# Shaping a minibinder against a Cds6 C-terminal domain

The target is a Cds6 C-terminal domain-containing protein from Pseudomonadota: MVLANPDLERIIRTVEVRTTPVVIAQQLHWAPPHSVRADSKTFEDALQAWRGAKASGDLNRVLGYYAPDFRSFAKTLQEWTPTLRSEMASAKGRGIELKDLSYLRWTDSSDIMVATFGEVVAGTRTGVVKRQYWVRRGTQWKIFFEGVLG

The starting design is a 93-residue minibinder: MAYFQADDAMVLALELDGRLFLEVELEDGDRTRTFVVEYDPDRATILGTAELADIVPRDDYPGNLFMHDGRAFLPVFDDDGNATAYEVPLRRQ

The site includes a target helix bearing Ile11 and Ile12, strands displaying Leu104, Trp106, Arg131 and Tyr133, and loops carrying Phe73, Asp100 and Leu149. Nothing here was measured: every structure and outcome is a model's prediction.

Each round modifies the best design so far, called the baseline. Residues are the binder's unless assigned to the target.

## The binder's opening strands and their neighbours

What does Ala6Ser do in the first strand, where alanine only grazes target Phe73? It outperforms the start in silico and becomes the baseline. Serine stays just as peripheral, but the pose shifts and Met1 gains contact with target Leu104, so the benefit may be indirect.

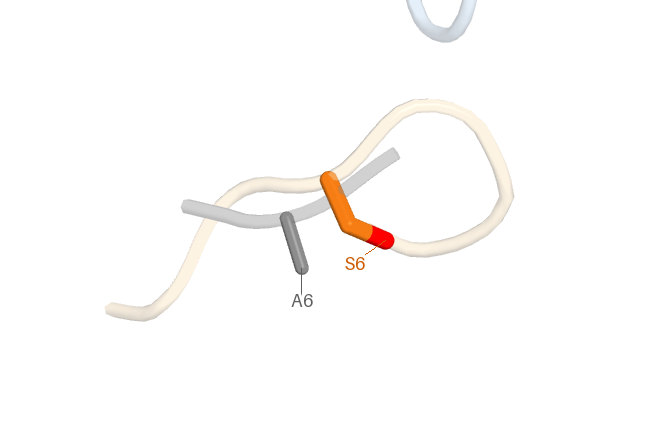
Ala6Ser, with no target residue near enough to draw; close-ups show old side chains in gray, new ones in orange and target residues in blue. Each close-up shows one of several predicted models, with close polar atoms joined by dashes; the description keeps to bonds found in a majority of the models.

Can the second strand take Val11Pro, where valine brushes target Tyr133? The variant ranks far lower, with no reliable placement on the target. Proline lacks a backbone amide hydrogen and probably disrupts the strand.

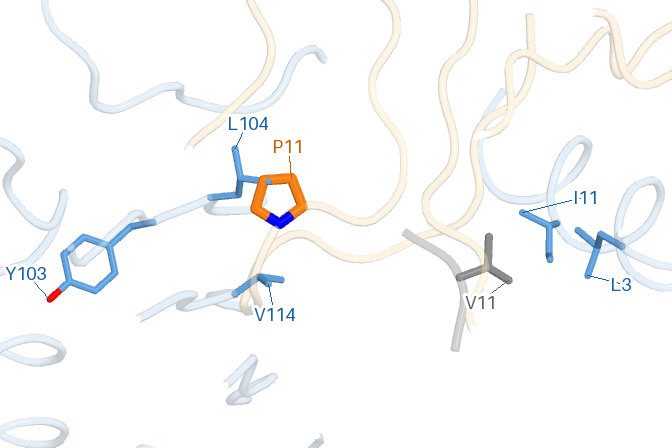
Val11Pro laid onto the earlier pose, near target Ile11, Tyr103 and Leu104.

What about Ala2Arg/Glu25Asn/Arg33Leu/His68Tyr? Ala2 skims target Trp106, Glu25 rests on target Leu149, and the others have no lasting contact. The set underperforms heavily in silico. Arg2 forms a salt bridge with target Asp108 and Asn25 a hydrogen bond with target Tyr133, but Met1 leaves target Leu104 and Trp106, which may outweigh both gains.

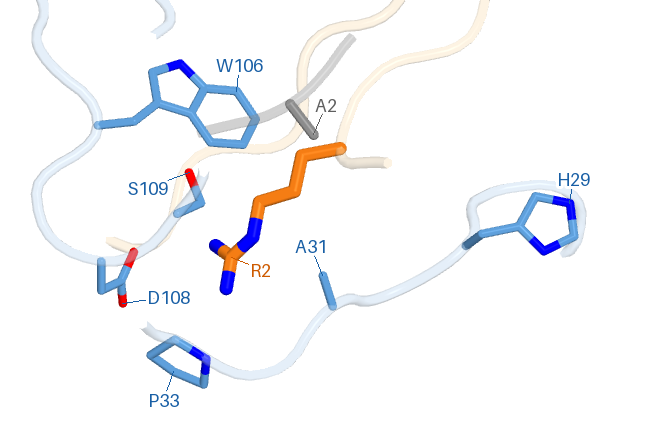
Ala2Arg, with the old binder laid onto the new pose, near target Trp106, Asp108 and Ser109.

And Ala2Val alone, at that same light contact with target Trp106? It ranks far lower. Valine settles against the tryptophan while Met1 loses it, suggesting that bulk here displaces a more useful neighbour.

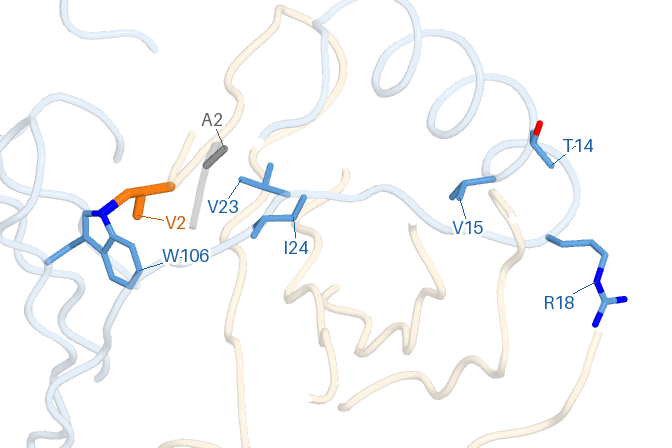
Ala2Val with target Val15, Val23 and Trp106.

How does Ala9Leu/Ala13Tyr/Leu22Asp/Glu27Tyr fare? Leu22 lies against target Ile11, Glu27 meets target Phe73, Ala9 grazes that ring, and Ala13 has no stable partner. The design falls far down the ranking and finds no dependable pose. Putting a charge against the hydrophobic helix is one plausible cause among several.

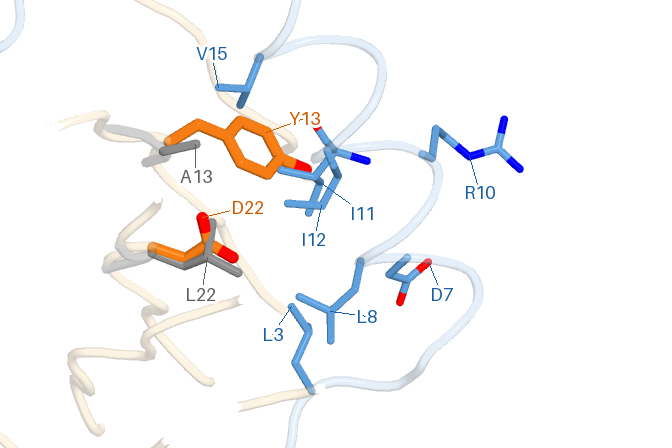
Ala13Tyr and Leu22Asp laid onto the earlier pose, near target Leu8, Ile11 and Ile12.

Does Ser6Gly matter, given serine's faint contact with target Phe73? The ranking holds about level, and serine stays. Glycine brushes target Val23 and Phe73, and Leu22 gains target Leu3. The earlier improvement therefore seems not to require serine's hydroxyl.

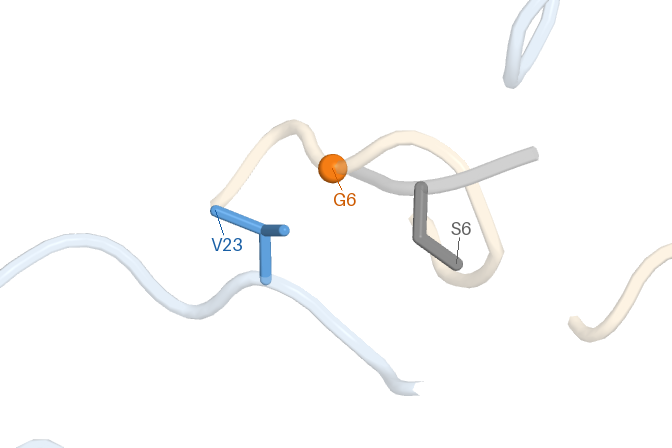
Ser6Gly beside target Val23.

What follows from Ala2Leu/Ala13Met/Thr34His/Asn64Thr? Ala2 skims target Trp106, Ala13 is free, Thr34 grazes target Leu149 and Gly150, and Asn64 touches target Leu104 while hydrogen-bonding to the backbone of target Tyr103. In silico, the combination underperforms badly. Leu2 takes over target Leu104 and Trp106 from Met1, echoing the other position 2 variants, though Thr64's loss of the hydrogen bond could also contribute.

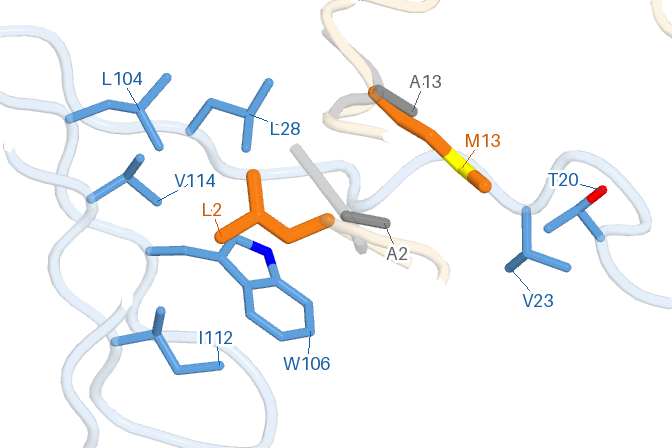
Ala2Leu and Ala13Met, with the old binder laid onto the new pose, near target Leu104, Trp106 and Ile112.

How does Leu12Gln behave where leucine nestles against target Trp106, Val114 and Tyr133? It ranks much lower. Glutamine keeps the aromatic neighbours but loses the valine, and Met1 slips off target Leu104. A polar amide probably suits this greasy surface poorly.

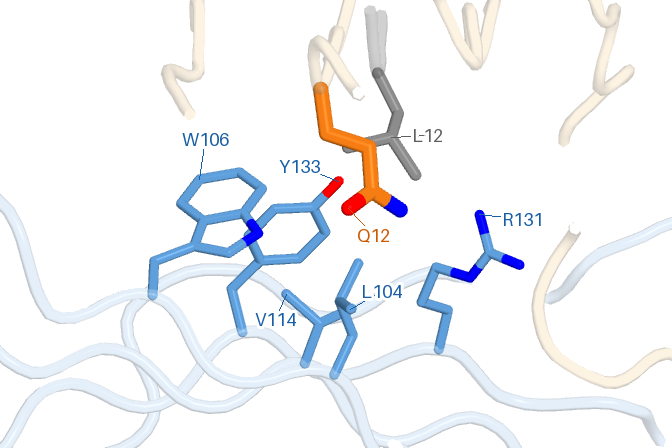
Leu12Gln among target Trp106, Val114 and Tyr133.

## Around target Leu149, Asp100 and the N-terminus

What happens with Glu25Ile in the third strand, where glutamate leans on target Leu149? It outperforms the baseline in silico and is carried forward. Isoleucine contacts target Phe73, Arg131 and Leu149, and Thr34 gains a hydrogen bond to that leucine's backbone, although Leu12 loses target Tyr133. A branched hydrocarbon likely fits this largely nonpolar patch better than a carboxylate.

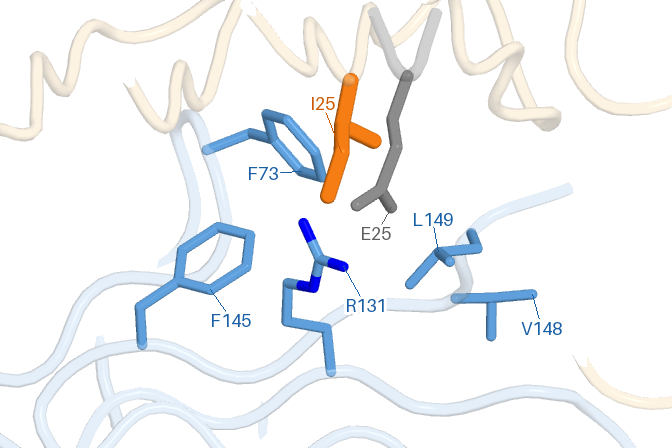
Glu25Ile among target Phe73, Arg131 and Leu149.

What of Glu15Gln, which neutralizes a second-strand residue hardly touching target Thr20? The variant ranks far lower and cannot be docked with confidence. So faint a contact does not explain the drop.

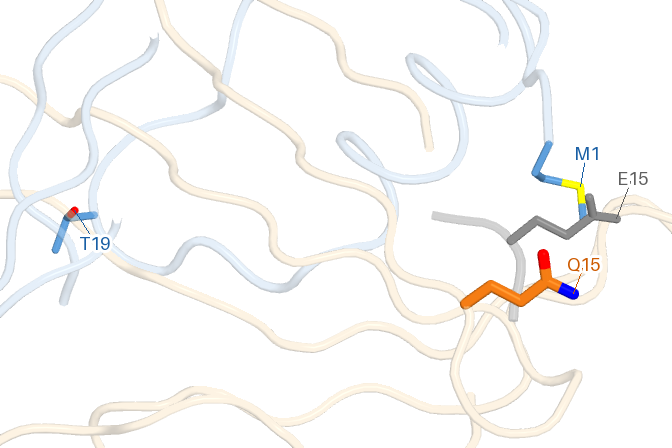
Glu15Gln near target Met1 and Thr19.

Where does Glu27Ala/Tyr61Arg/Asp78Ser/Gly81Asp lead? Glu27 meets target Phe73, the loop residue Tyr61 covers target Lys99, Asp100, Gly118 and Val129, and Asp78 and Gly81 skirt target Asp100. This set ranks higher, and all four substitutions join the baseline. Arg61 keeps tyrosine's contacts and adds a salt bridge to target Asp100, while Ser78 removes a nearby negative charge. Ala27 retains its contact, and Leu12 regains target Tyr133. Better charge matching is a reasonable inference, but no substitution can be credited alone.

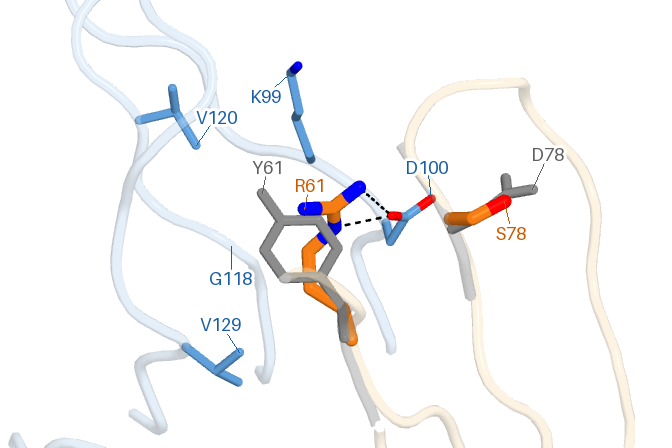
Tyr61Arg and Asp78Ser near target Lys99, Asp100 and Val129.

What does Tyr39Val change, when this fourth-strand ring lies on target Leu3 and Ile11? The ranking scarcely moves, and tyrosine is retained. In a shifted pose, valine finds target Ile12, perhaps trading one hydrophobic contact for another.

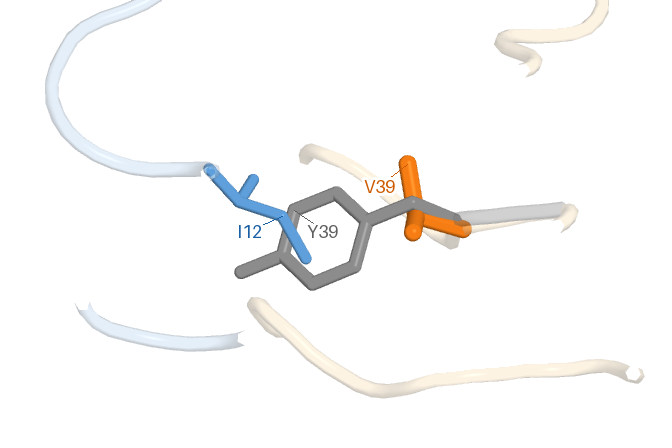
Tyr39Val, with the old binder laid onto the new pose, beside target Ile12.

How about Gln5Glu/Ala9Met/Ala44Val/Leu52Asp? Gln5 brushes target Arg71, Phe144 and Phe145, Ala9 sits on target Ile12, Ala44 has no regular partner, and Leu52 touches target Leu149. The variant underperforms severely in silico, leaving its placement uncertain. Crowding at position 9 or a charge at 52 could be responsible.

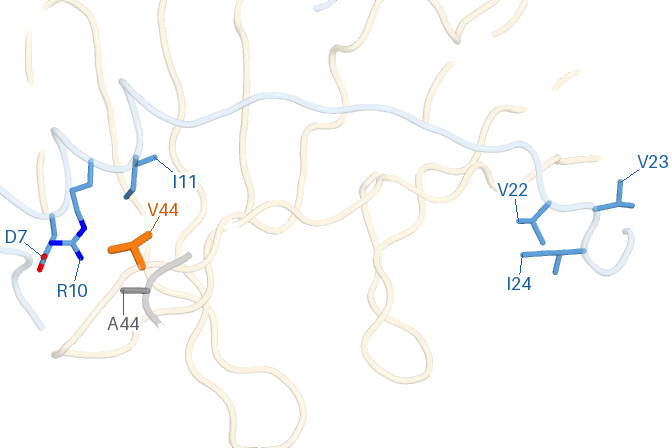
Ala44Val near target Arg10, Ile11 and Val22.

What comes of Asp7Tyr/Ile25Phe/Leu52Asn/Asp59Leu? Asp7 and Asp59 form salt bridges with target Arg71 and Arg125, respectively, while Ile25 and Leu52 share target Leu149. The result ranks far lower. Phe25 preserves isoleucine's contacts, but both bridges vanish, Asn52 disengages, and Thr32 and Thr34 lose hydrogen bonds to the backbone of target Gly150. These losses probably add up.

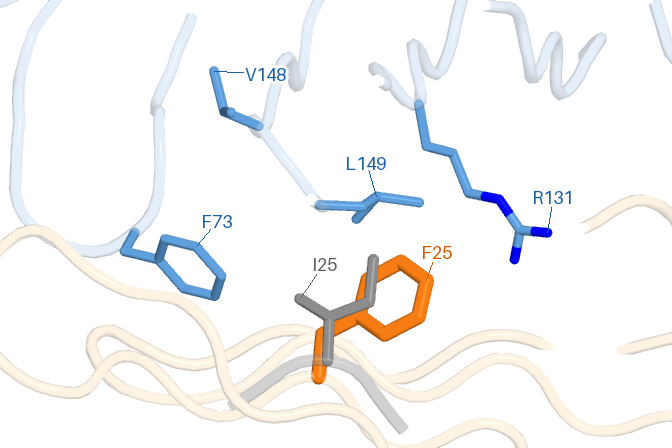
Ile25Phe among target Phe73, Arg131 and Leu149.

## Across the target's helix and sheet

What does Ala9Gln/Leu14Phe/Pro41Ile/Leu52Ile do? The original residues touch target Ile12, Leu104, Met1 and Leu149, respectively. It underperforms by a wide margin in silico. Gln9 and Phe14 keep their partners, Ile41 moves to target Leu3, and Ile52 loses contact. As the pose shifts, Tyr3 leaves target Trp106 and Tyr133, suggesting that the altered shapes unseat the first strand.

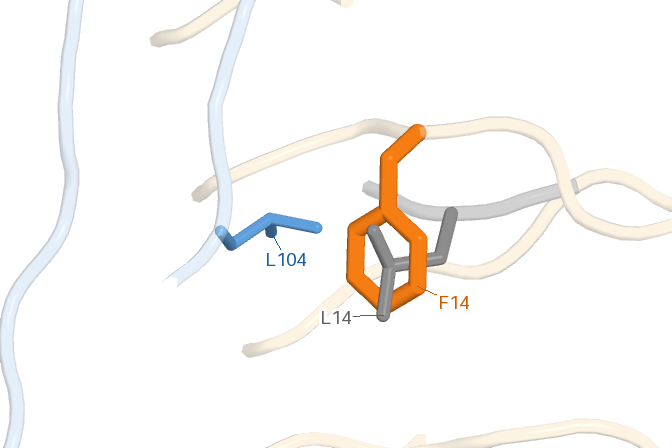
Leu14Phe beside target Leu104.

And Tyr3Gln/Met10Glu/Arg61Tyr/Ser78Thr? Tyr3 lies among target Trp106, Ile112, Tyr133 and Phe144, and Met10 against target Tyr133 and Phe145; Arg61 pairs with target Asp100, which Ser78 grazes. The ranking drops steeply, and no trustworthy pose emerges. Since earlier baselines accommodated Tyr61, polar groups at the aromatic patch are the likelier cause.

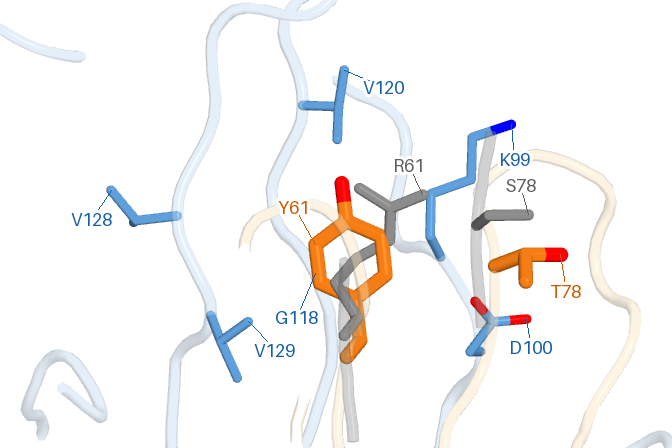
Arg61Tyr and Ser78Thr near target Lys99, Asp100 and Val129.

What is the effect of Glu15Asp, now that glutamate rests against target Met1? The design ranks about even with the baseline, which stands. Aspartate makes no lasting contact, and Leu14 loses target Leu104. Set beside the glutamine result, this hints that charge matters here more than reach.

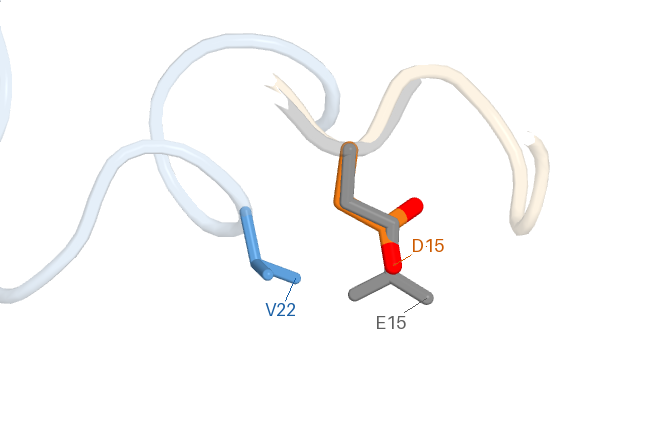
Glu15Asp, with the old binder laid onto the new pose, near target Val22.

How does Met1Gln/Leu12Lys/Leu52Met/Arg91His turn out? Met1 lies across target Leu104, Arg105 and Trp106, Leu12 meets target Tyr133, Leu52 touches target Leu149, and Arg91 is unengaged. It ranks far lower, without a credible pose. Polar replacements at 1 and 12 probably weaken hydrophobic packing, consistent with Leu12Gln, though the effects cannot be separated.

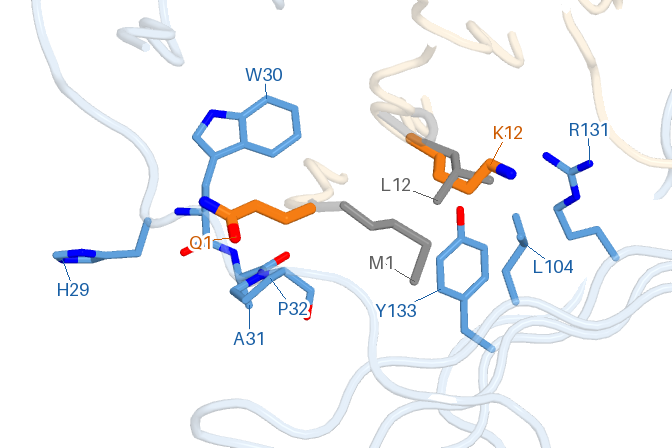
Met1Gln and Leu12Lys laid onto the earlier pose, near target Trp30, Leu104 and Tyr133.

## The whole interface

The best design carries Ala6Ser/Glu25Ile/Glu27Ala/Tyr61Arg/Asp78Ser/Gly81Asp and ranks far higher than the start, with a confidently predicted interface: MAYFQSDDAMVLALELDGRLFLEVILADGDRTRTFVVEYDPDRATILGTAELADIVPRDDRPGNLFMHDGRAFLPVFSDDDNATAYEVPLRRQ

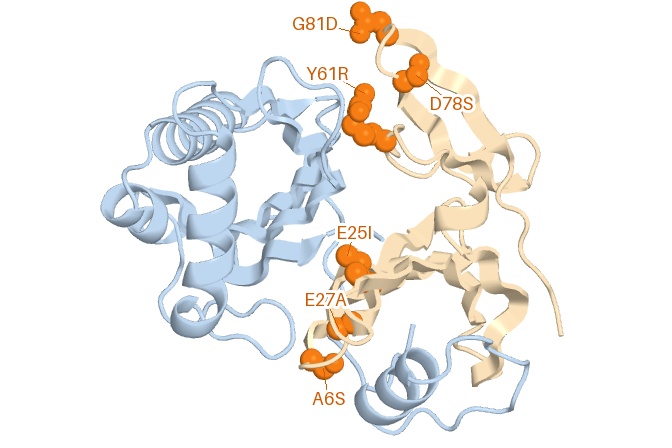
The final complex, with the target pale blue, the binder pale orange and side chains that differ from the start as orange spheres.

The predictions favor hydrophobic cover for the target's sheet: Met1 over target Leu104 and Trp106, with Tyr3, Met10 and Leu12 around target Tyr133. They also favor isoleucine at 25, between target Phe73 and Leu149, with Leu52 alongside. Position 39 tolerates either tyrosine or valine against the target's helix.

Around these patches, the preferred design matches charges, pairing Asp7, Glu23, Asp59, Arg61 and Asp79 with target Arg71, Arg131, Arg125, Asp100 and Lys99, respectively. Thr32, Thr34 and Asn64 hydrogen-bond to the target's backbone. Support for these polar positions comes from modelled contacts and combined substitutions, so it is less direct.

The predictions favor keeping position 2 small and position 15 acidic, and avoiding proline at 11 and polar side chains at 12 or, more tentatively, at the other hydrophobic anchors.